# Mutations in an antibody Fv directed at a non-heme iron oxygenase ferredoxin subunit

Target, from an Acidobacteriota bacterium: MPFVPALPLSALPEGERVGIRLGGHEIVLFRVDGRIHAFEDRCPHLGARLSEVGHVRAGTVICVLHCAKFDLETGRVLAIPAEEDLVRFATRVVGGTIEVELGD

Starting Fv, numbered sequentially along each chain: VH: EVQLVESGGGLVQPGGSLRLSCAASGFTSDIYFMHWVRQAPGKGLEWVASILIDRGITSYADSVKGRFTISADTSKNTAYLQMNSLRAEDTAVYYCARLVLFELEDHVSPALAYWGQGTLVTVSS VL: DIQMTQSPSSLSASVGDRVTITCRASQSIYYFLAWYQQKPGSAPSLLIYSYSNLQSGVPSRFSGSRSGTDFTLTISSLQPEDFATYYCQQSENALLITFGQGTKVEIK

Co-folded model of the target and the binder:
């Protein structure tokens, strides 16, 4: 089962983020310009929880605690001090529910 | 433009309490931190506490941990420092300051770009 | 905790002198260092961020540099308005910052 139900779409307002636990993963969801972006809820630099300290600016995710910067679409690292990409998960919206592909 | 105005300083006895306010104008919806930084008479700058306002995530210097509480009320554009169990060594001018994330070509770097005028707290018998 | 060791604690200089102030971080802070100027009776003001970037309105006689964990503020030709106390500050973690002890620059 590649996609699992995560959260009602109505529970994640536009421009907001939320941390969830799903299938043993800690996941952050961002809603930006009507699209859902999912990553592991852990900055690869020092493990900061992106649901707490991750902010989106101009197509990037910034961990504002340590100023690490990543591409919103791909999770690719864009700035030091981070040296590794975010772990990204595919998402879809089905019947008003956000679903996440965990790859299990 | 951002302006920061501290208030609430004064004379207080050891063991007493005091609440400082930092009123901000020109706040945006951008990412921001508020810091309290103090300076004892004739001494250097000492960081006291910080808050990431949108999630209320806080941090404290060891010298004030357990005695001081930083908070914010976004509806009033105001940050607060509740100071309990005050000691003589807490005597200082208390500044609030806003940390800004400067975006540069290939990185992001923070700095305290905006400072209030300071409010004096004197802890004396 | 990251310690910032700033030196010297004070110096005396004449108008026109080249002034150098140093800070050493106890561990890597990357480029997360800022410099502040404070005049008596006033709040500090931001001078340099990201160890070498001048804040808007700061004269070009101020410059910053880094070698590993050693950071330097230089004033190439000291002016009368530059007599002040200078602080370095690290922000490797934006919620846990530390200042150097300060350097008072006095007129000789």

All structures and outcomes below were predicted by computation, not measured in a laboratory.

## Heavy I53E/D54S

The starting Fv served as the parent sequence. In CDR-H2, heavy I53 had no stable target contact, while D54 formed a salt bridge with target R17 and a hydrogen bond to target H55. The I53E/D54S mutant was predicted to bind less avidly than the parent sequence and was set aside. E53 found no partner, and S54 only grazed H55. Losing the salt bridge was a plausible cause, although the mutations were not separated.

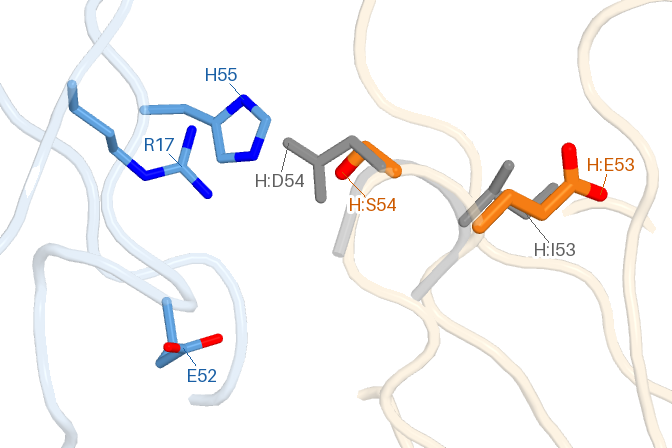
Heavy I53E/D54S near target R17, E52 and H55, with old side chains gray, new ones orange and target residues blue. Dashes in these pictures mark polar contacts in a single prediction; a bond that most other predictions lack is treated as absent in the text.

## Light N93Y/A94M

In CDR-L3, light N93 lay against target L65 and H66, and A94 touched L65 and shared a backbone hydrogen bond with it. Applied to the parent sequence, N93Y/A94M was predicted to disfavor binding. Those contacts survived, and M94 also reached target H66 and C67, but heavy R55 and I57 lost contacts elsewhere. The bulkier pair may have shifted the Fv.

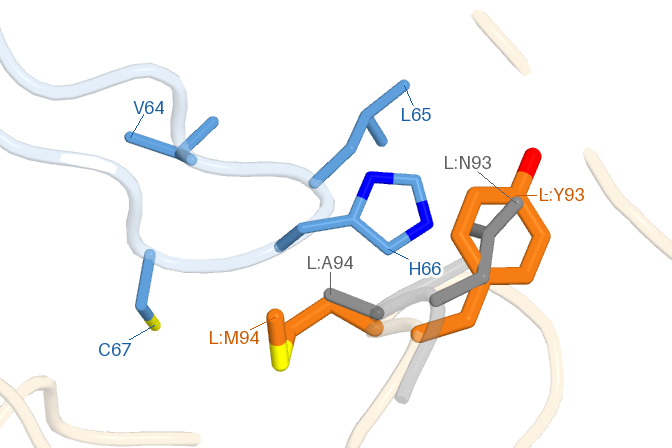
Light N93Y/A94M beside target V64, L65, H66 and C67.

## Heavy L101D/P110I

In CDR-H3, heavy L101 rested on target V64, and P110 on target C67. L101D/P110I was expected to weaken the complex greatly. No reliable binding mode emerged. A carboxylate beside valine could have been costly to desolvate, and removing proline could have loosened the loop.

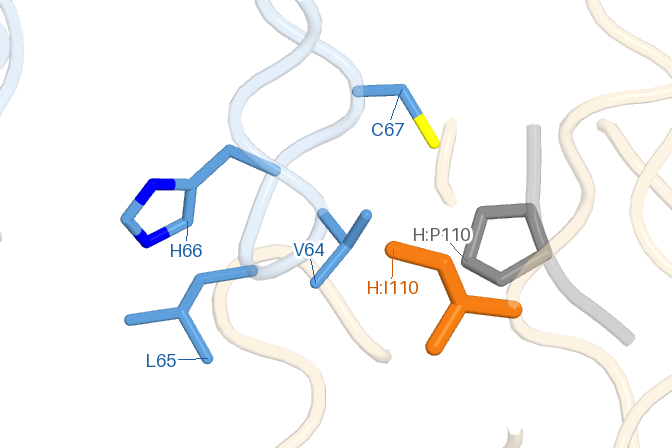
Heavy P110I near target V64, L65, H66 and C67.

## Light Y30S/Y31N

In CDR-L1, light Y30 touched target P81, while Y31 lay against target I80 and hydrogen-bonded to its backbone. Introduced into the parent sequence, Y30S/Y31N produced no net change in predicted binding and was not kept. S30 lost contact and N31 only brushed I80, but heavy H107 now met I80, perhaps compensating.

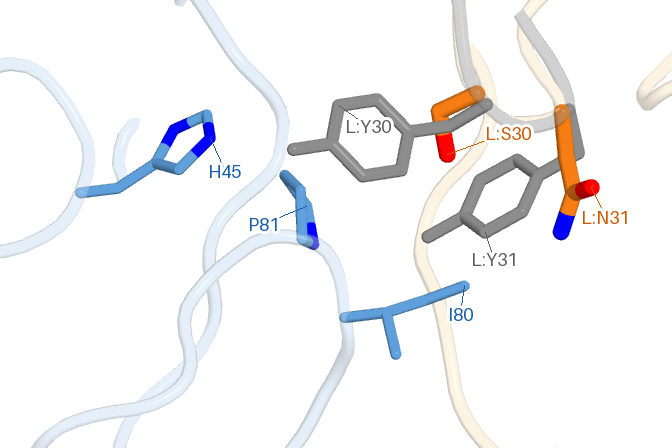
Light Y30S/Y31N near target H45, I80 and P81.

## Heavy F33N

Heavy F33, in CDR-H1, contacted target V64. The F33N mutant was predicted to bind about as well as the parent sequence, which was retained. N33 made no lasting contact, while heavy L101 gained one with target R57. The aromatic ring appeared dispensable.

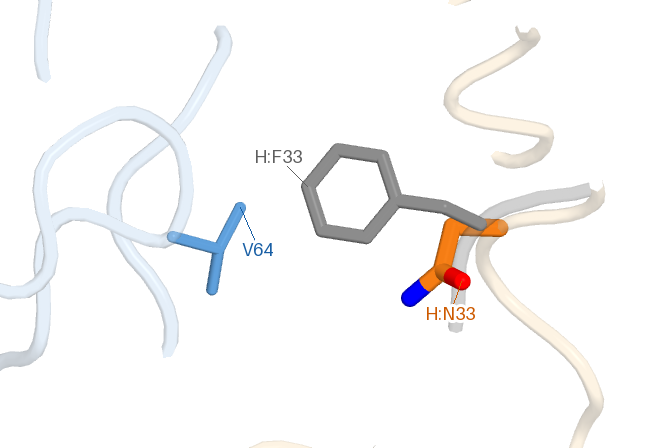
Heavy F33N near target V64.

## Heavy D54M

Here heavy D54, the partner of target R17 and H55, was changed alone. D54M disfavored binding in the prediction. Methionine engaged neither residue, and nearby heavy R55 and I57 lost contacts with target R17 and E52, respectively. The carboxylate probably helped hold CDR-H2 against the target.

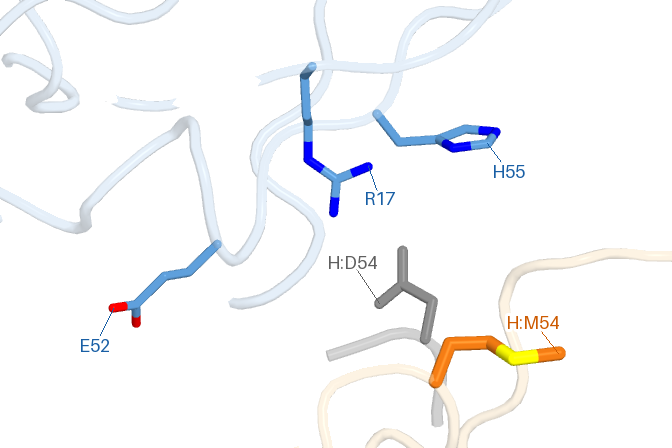
Heavy D54M near target R17, E52 and H55.

## Heavy I31M/light N93Y

Heavy I31, in CDR-H1, touched target H55, R57 and V64, and light N93 touched target L65 and H66. I31M/N93Y was expected to weaken the complex. Y93 kept its partners, but M31 had none, although heavy Y32 now reached H55. Heavy R55 and I57 lost the same contacts as in the earlier N93Y mutant. That cast suspicion on tyrosine without isolating it.

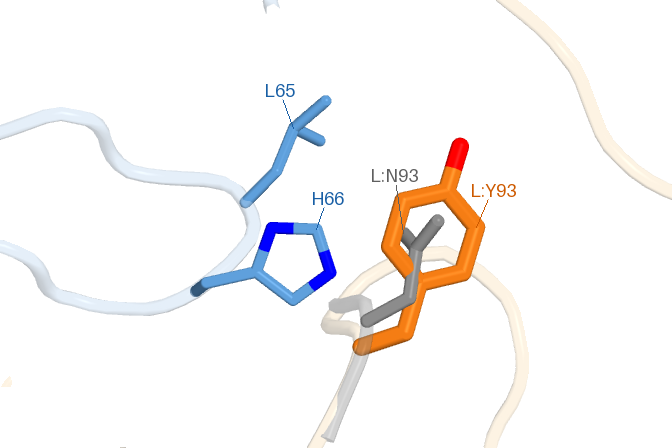
Light N93Y beside target L65 and H66.

## Light A94N

Light A94 met target L65 through nonpolar contact and a backbone hydrogen bond. Introduced into the parent sequence, A94N produced a predicted gain in binding. N94 preserved both interactions and added a hydrogen bond to the backbone of target V64. Its short amide side chain apparently suited the exposed main chain of this loop. The mutant became the parent sequence.

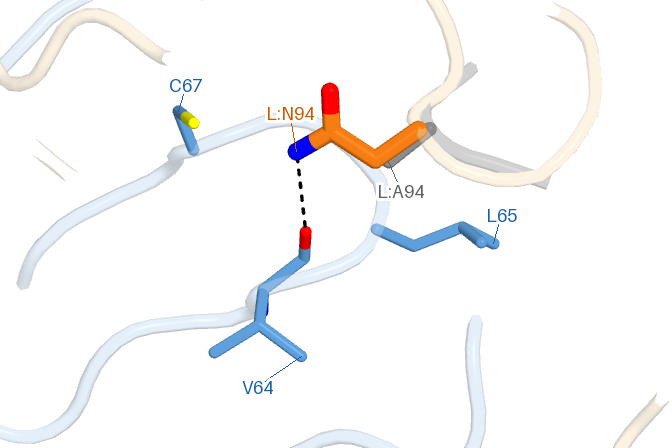
Light A94N beside target V64, L65 and C67.

## Light L95I

Light L95, in CDR-L3, leaned on target L65. The L95I mutant was predicted to bind about as avidly as the parent sequence and was not adopted. I95 kept the contact, and heavy F33 gained one with L65 as light N93 lost its own. A salt bridge between heavy D30 and target R57 also disappeared. Either aliphatic isomer seemed adequate.

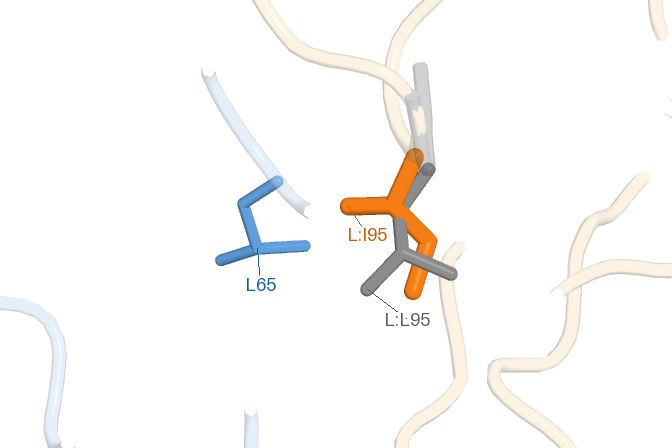
Light L95I beside target L65.

## Heavy F33W/L101E

Heavy F33 and L101 both bore on target V64. Applied to the parent sequence, F33W/L101E was predicted to disfavor binding strongly. The model could not place the Fv with confidence. Tryptophan may have crowded the site, but this was also another large loss involving an acid at heavy 101, suggesting that negative charge suited that position poorly.

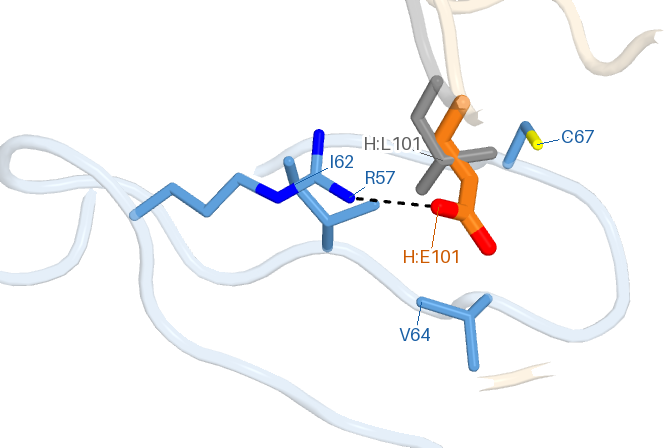
Heavy L101E near target R57, I62, V64 and C67.

## Heavy D54N/R55Y

Heavy D54 paired with target R17 and H55. Its neighbor R55 touched target E52 and hydrogen-bonded to the backbones of target R17 and S51, despite lying near the positive charge of R17. D54N/R55Y was expected to weaken the complex substantially. Y55 hydrogen-bonded to R17 and lay against it and E52, but N54 made no stable contact. Relieving the like-charge pairing apparently could not offset the lost salt bridge and backbone bonds.

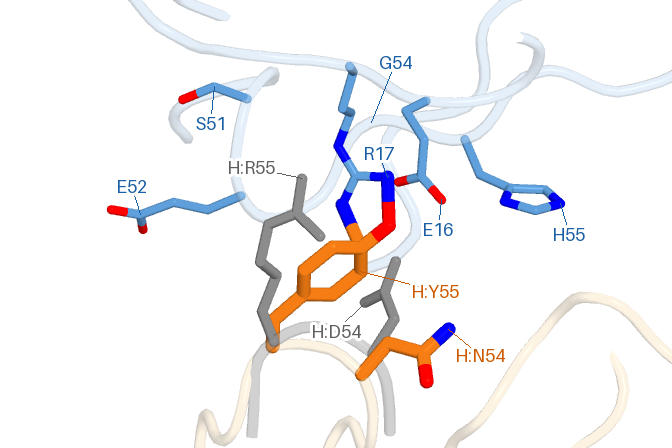
Heavy D54N/R55Y near target R17, S51, E52 and H55.

## Heavy H107R/light Y30S

Heavy H107, in CDR-H3, only skimmed target A79, while light Y30 contacted target H45 and P81. H107R/Y30S produced a gain in computed binding and was carried into the parent sequence. S30 had no stable partner, but R107 settled against target I80, heavy D106 formed a backbone hydrogen bond with I80, and light Y31 reached P81. A closer fit of CDR-H3 to this loop probably helped, though neither mutation was tested alone.

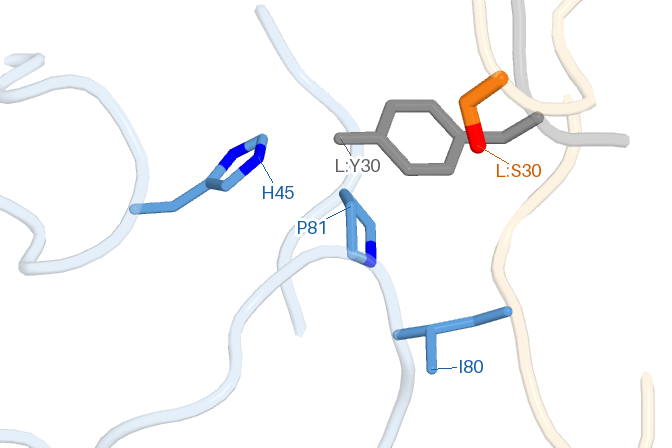
Light Y30S near target H45, I80 and P81.

## Heavy D54L

Heavy D54 still held target R17 and H55. The D54L mutant was predicted to bind less avidly than the parent sequence. Leucine made no lasting contact, and heavy E103 lost its packing against target R57. Like serine, methionine and asparagine, leucine lacked the charge that probably made aspartate useful here.

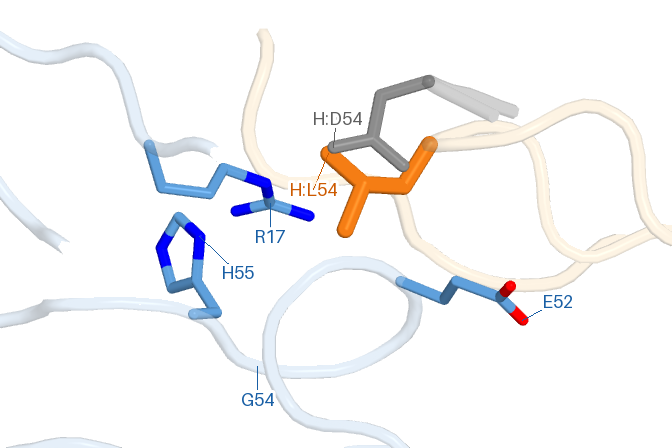
Heavy D54L near target R17, E52 and H55.

## Heavy R55Y/light E92P

Heavy R55 touched target R17 and E52 and bonded to the backbone of target S51. Light E92, in CDR-L3, only grazed target L46, L65 and H66. Applied to the parent sequence, R55Y/E92P strongly disfavored predicted binding. Y55 hydrogen-bonded to R17 and the backbone of target G54, but heavy D54 lost its salt bridge and hydrogen bond. Tyrosine may have displaced the aspartate, while P92, still scarcely in contact, may have strained its loop.

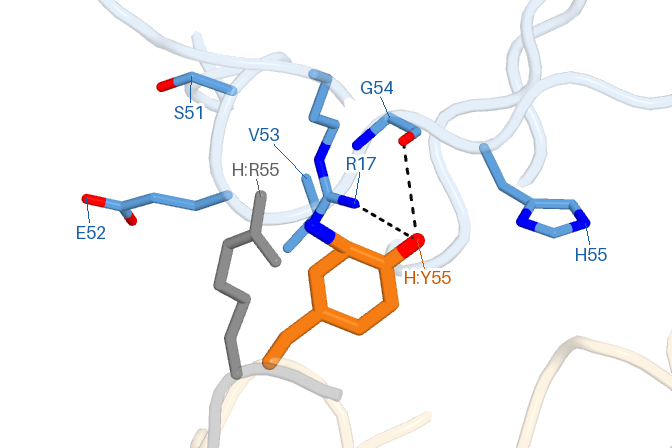
Heavy R55Y near target R17, S51, E52 and G54.

## Heavy F33S/light Y31H

Heavy F33 touched target V64. Light Y31 contacted target I80 and P81 and hydrogen-bonded to the I80 backbone. F33S/Y31H was expected to strengthen the complex, and it entered the parent sequence. S33 had no stable contact, H31 kept only the packing against I80, and heavy D54 now rested on target H55 without its hydrogen bond. These contacts did not explain the gain.

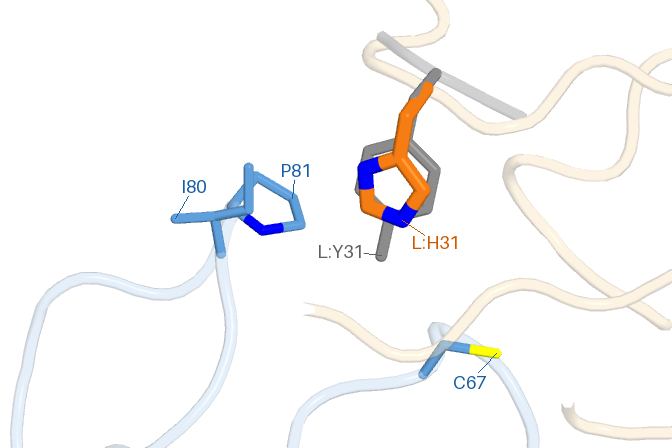
Light Y31H near target C67, I80 and P81.

## Heavy Y32W

Heavy Y32, in CDR-H1, lay against target H55 and V64. Introduced into the parent sequence, Y32W produced no net change in predicted binding and was not kept. W32 had the same partners. Heavy D54 regained its hydrogen bond to H55, while heavy L101 and E103 each lost an interaction with target R57. Either aromatic ring seemed to serve.

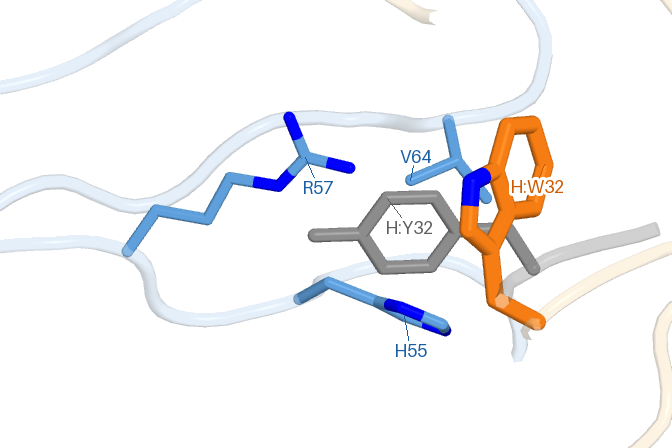
Heavy Y32W near target H55, R57 and V64.

## The resulting Fv and what the target favored

The best design carried heavy F33S/H107R and light Y30S/Y31H/A94N. It was predicted to bind far better than the starting Fv, with a confidently modelled interface.

Final sequence: VH: EVQLVESGGGLVQPGGSLRLSCAASGFTSDIYSMHWVRQAPGKGLEWVASILIDRGITSYADSVKGRFTISADTSKNTAYLQMNSLRAEDTAVYYCARLVLFELEDRVSPALAYWGQGTLVTVSS VL: DIQMTQSPSSLSASVGDRVTITCRASQSISHFLAWYQQKPGSAPSLLIYSYSNLQSGVPSRFSGSRSGTDFTLTISSLQPEDFATYYCQQSENNLLITFGQGTKVEIK

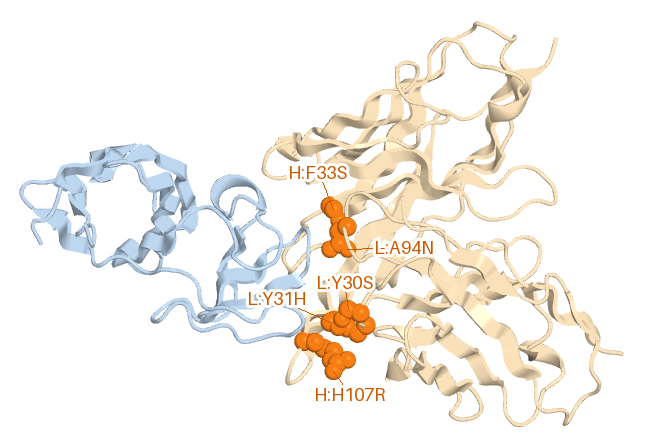
The final complex, with the target pale blue, the Fv pale orange and side chains that differ from the start as orange spheres.

The predictions favored aspartate at heavy 54 to pair with target R17, and arginine at heavy 55 beside target E52. Around target V64 and L65, they favored leucine at heavy 101, an aromatic ring at heavy 32, an aliphatic residue at light 95 and asparagine at light 94 to bond with the backbone. At target I80 and P81, they favored heavy R107 with light S30 and H31, though only in combination. Heavy 33 needed no ring. Heavy E103 formed salt bridges with target R57 and K69, while heavy V108 and P110 and light F32 covered target C67, but none of these four was tested alone.

The predictions argued most clearly against removing the charge at heavy 54. Acids at heavy 101 and tyrosine at heavy 55 or light 93 also looked best avoided, although each appeared only alongside another mutation.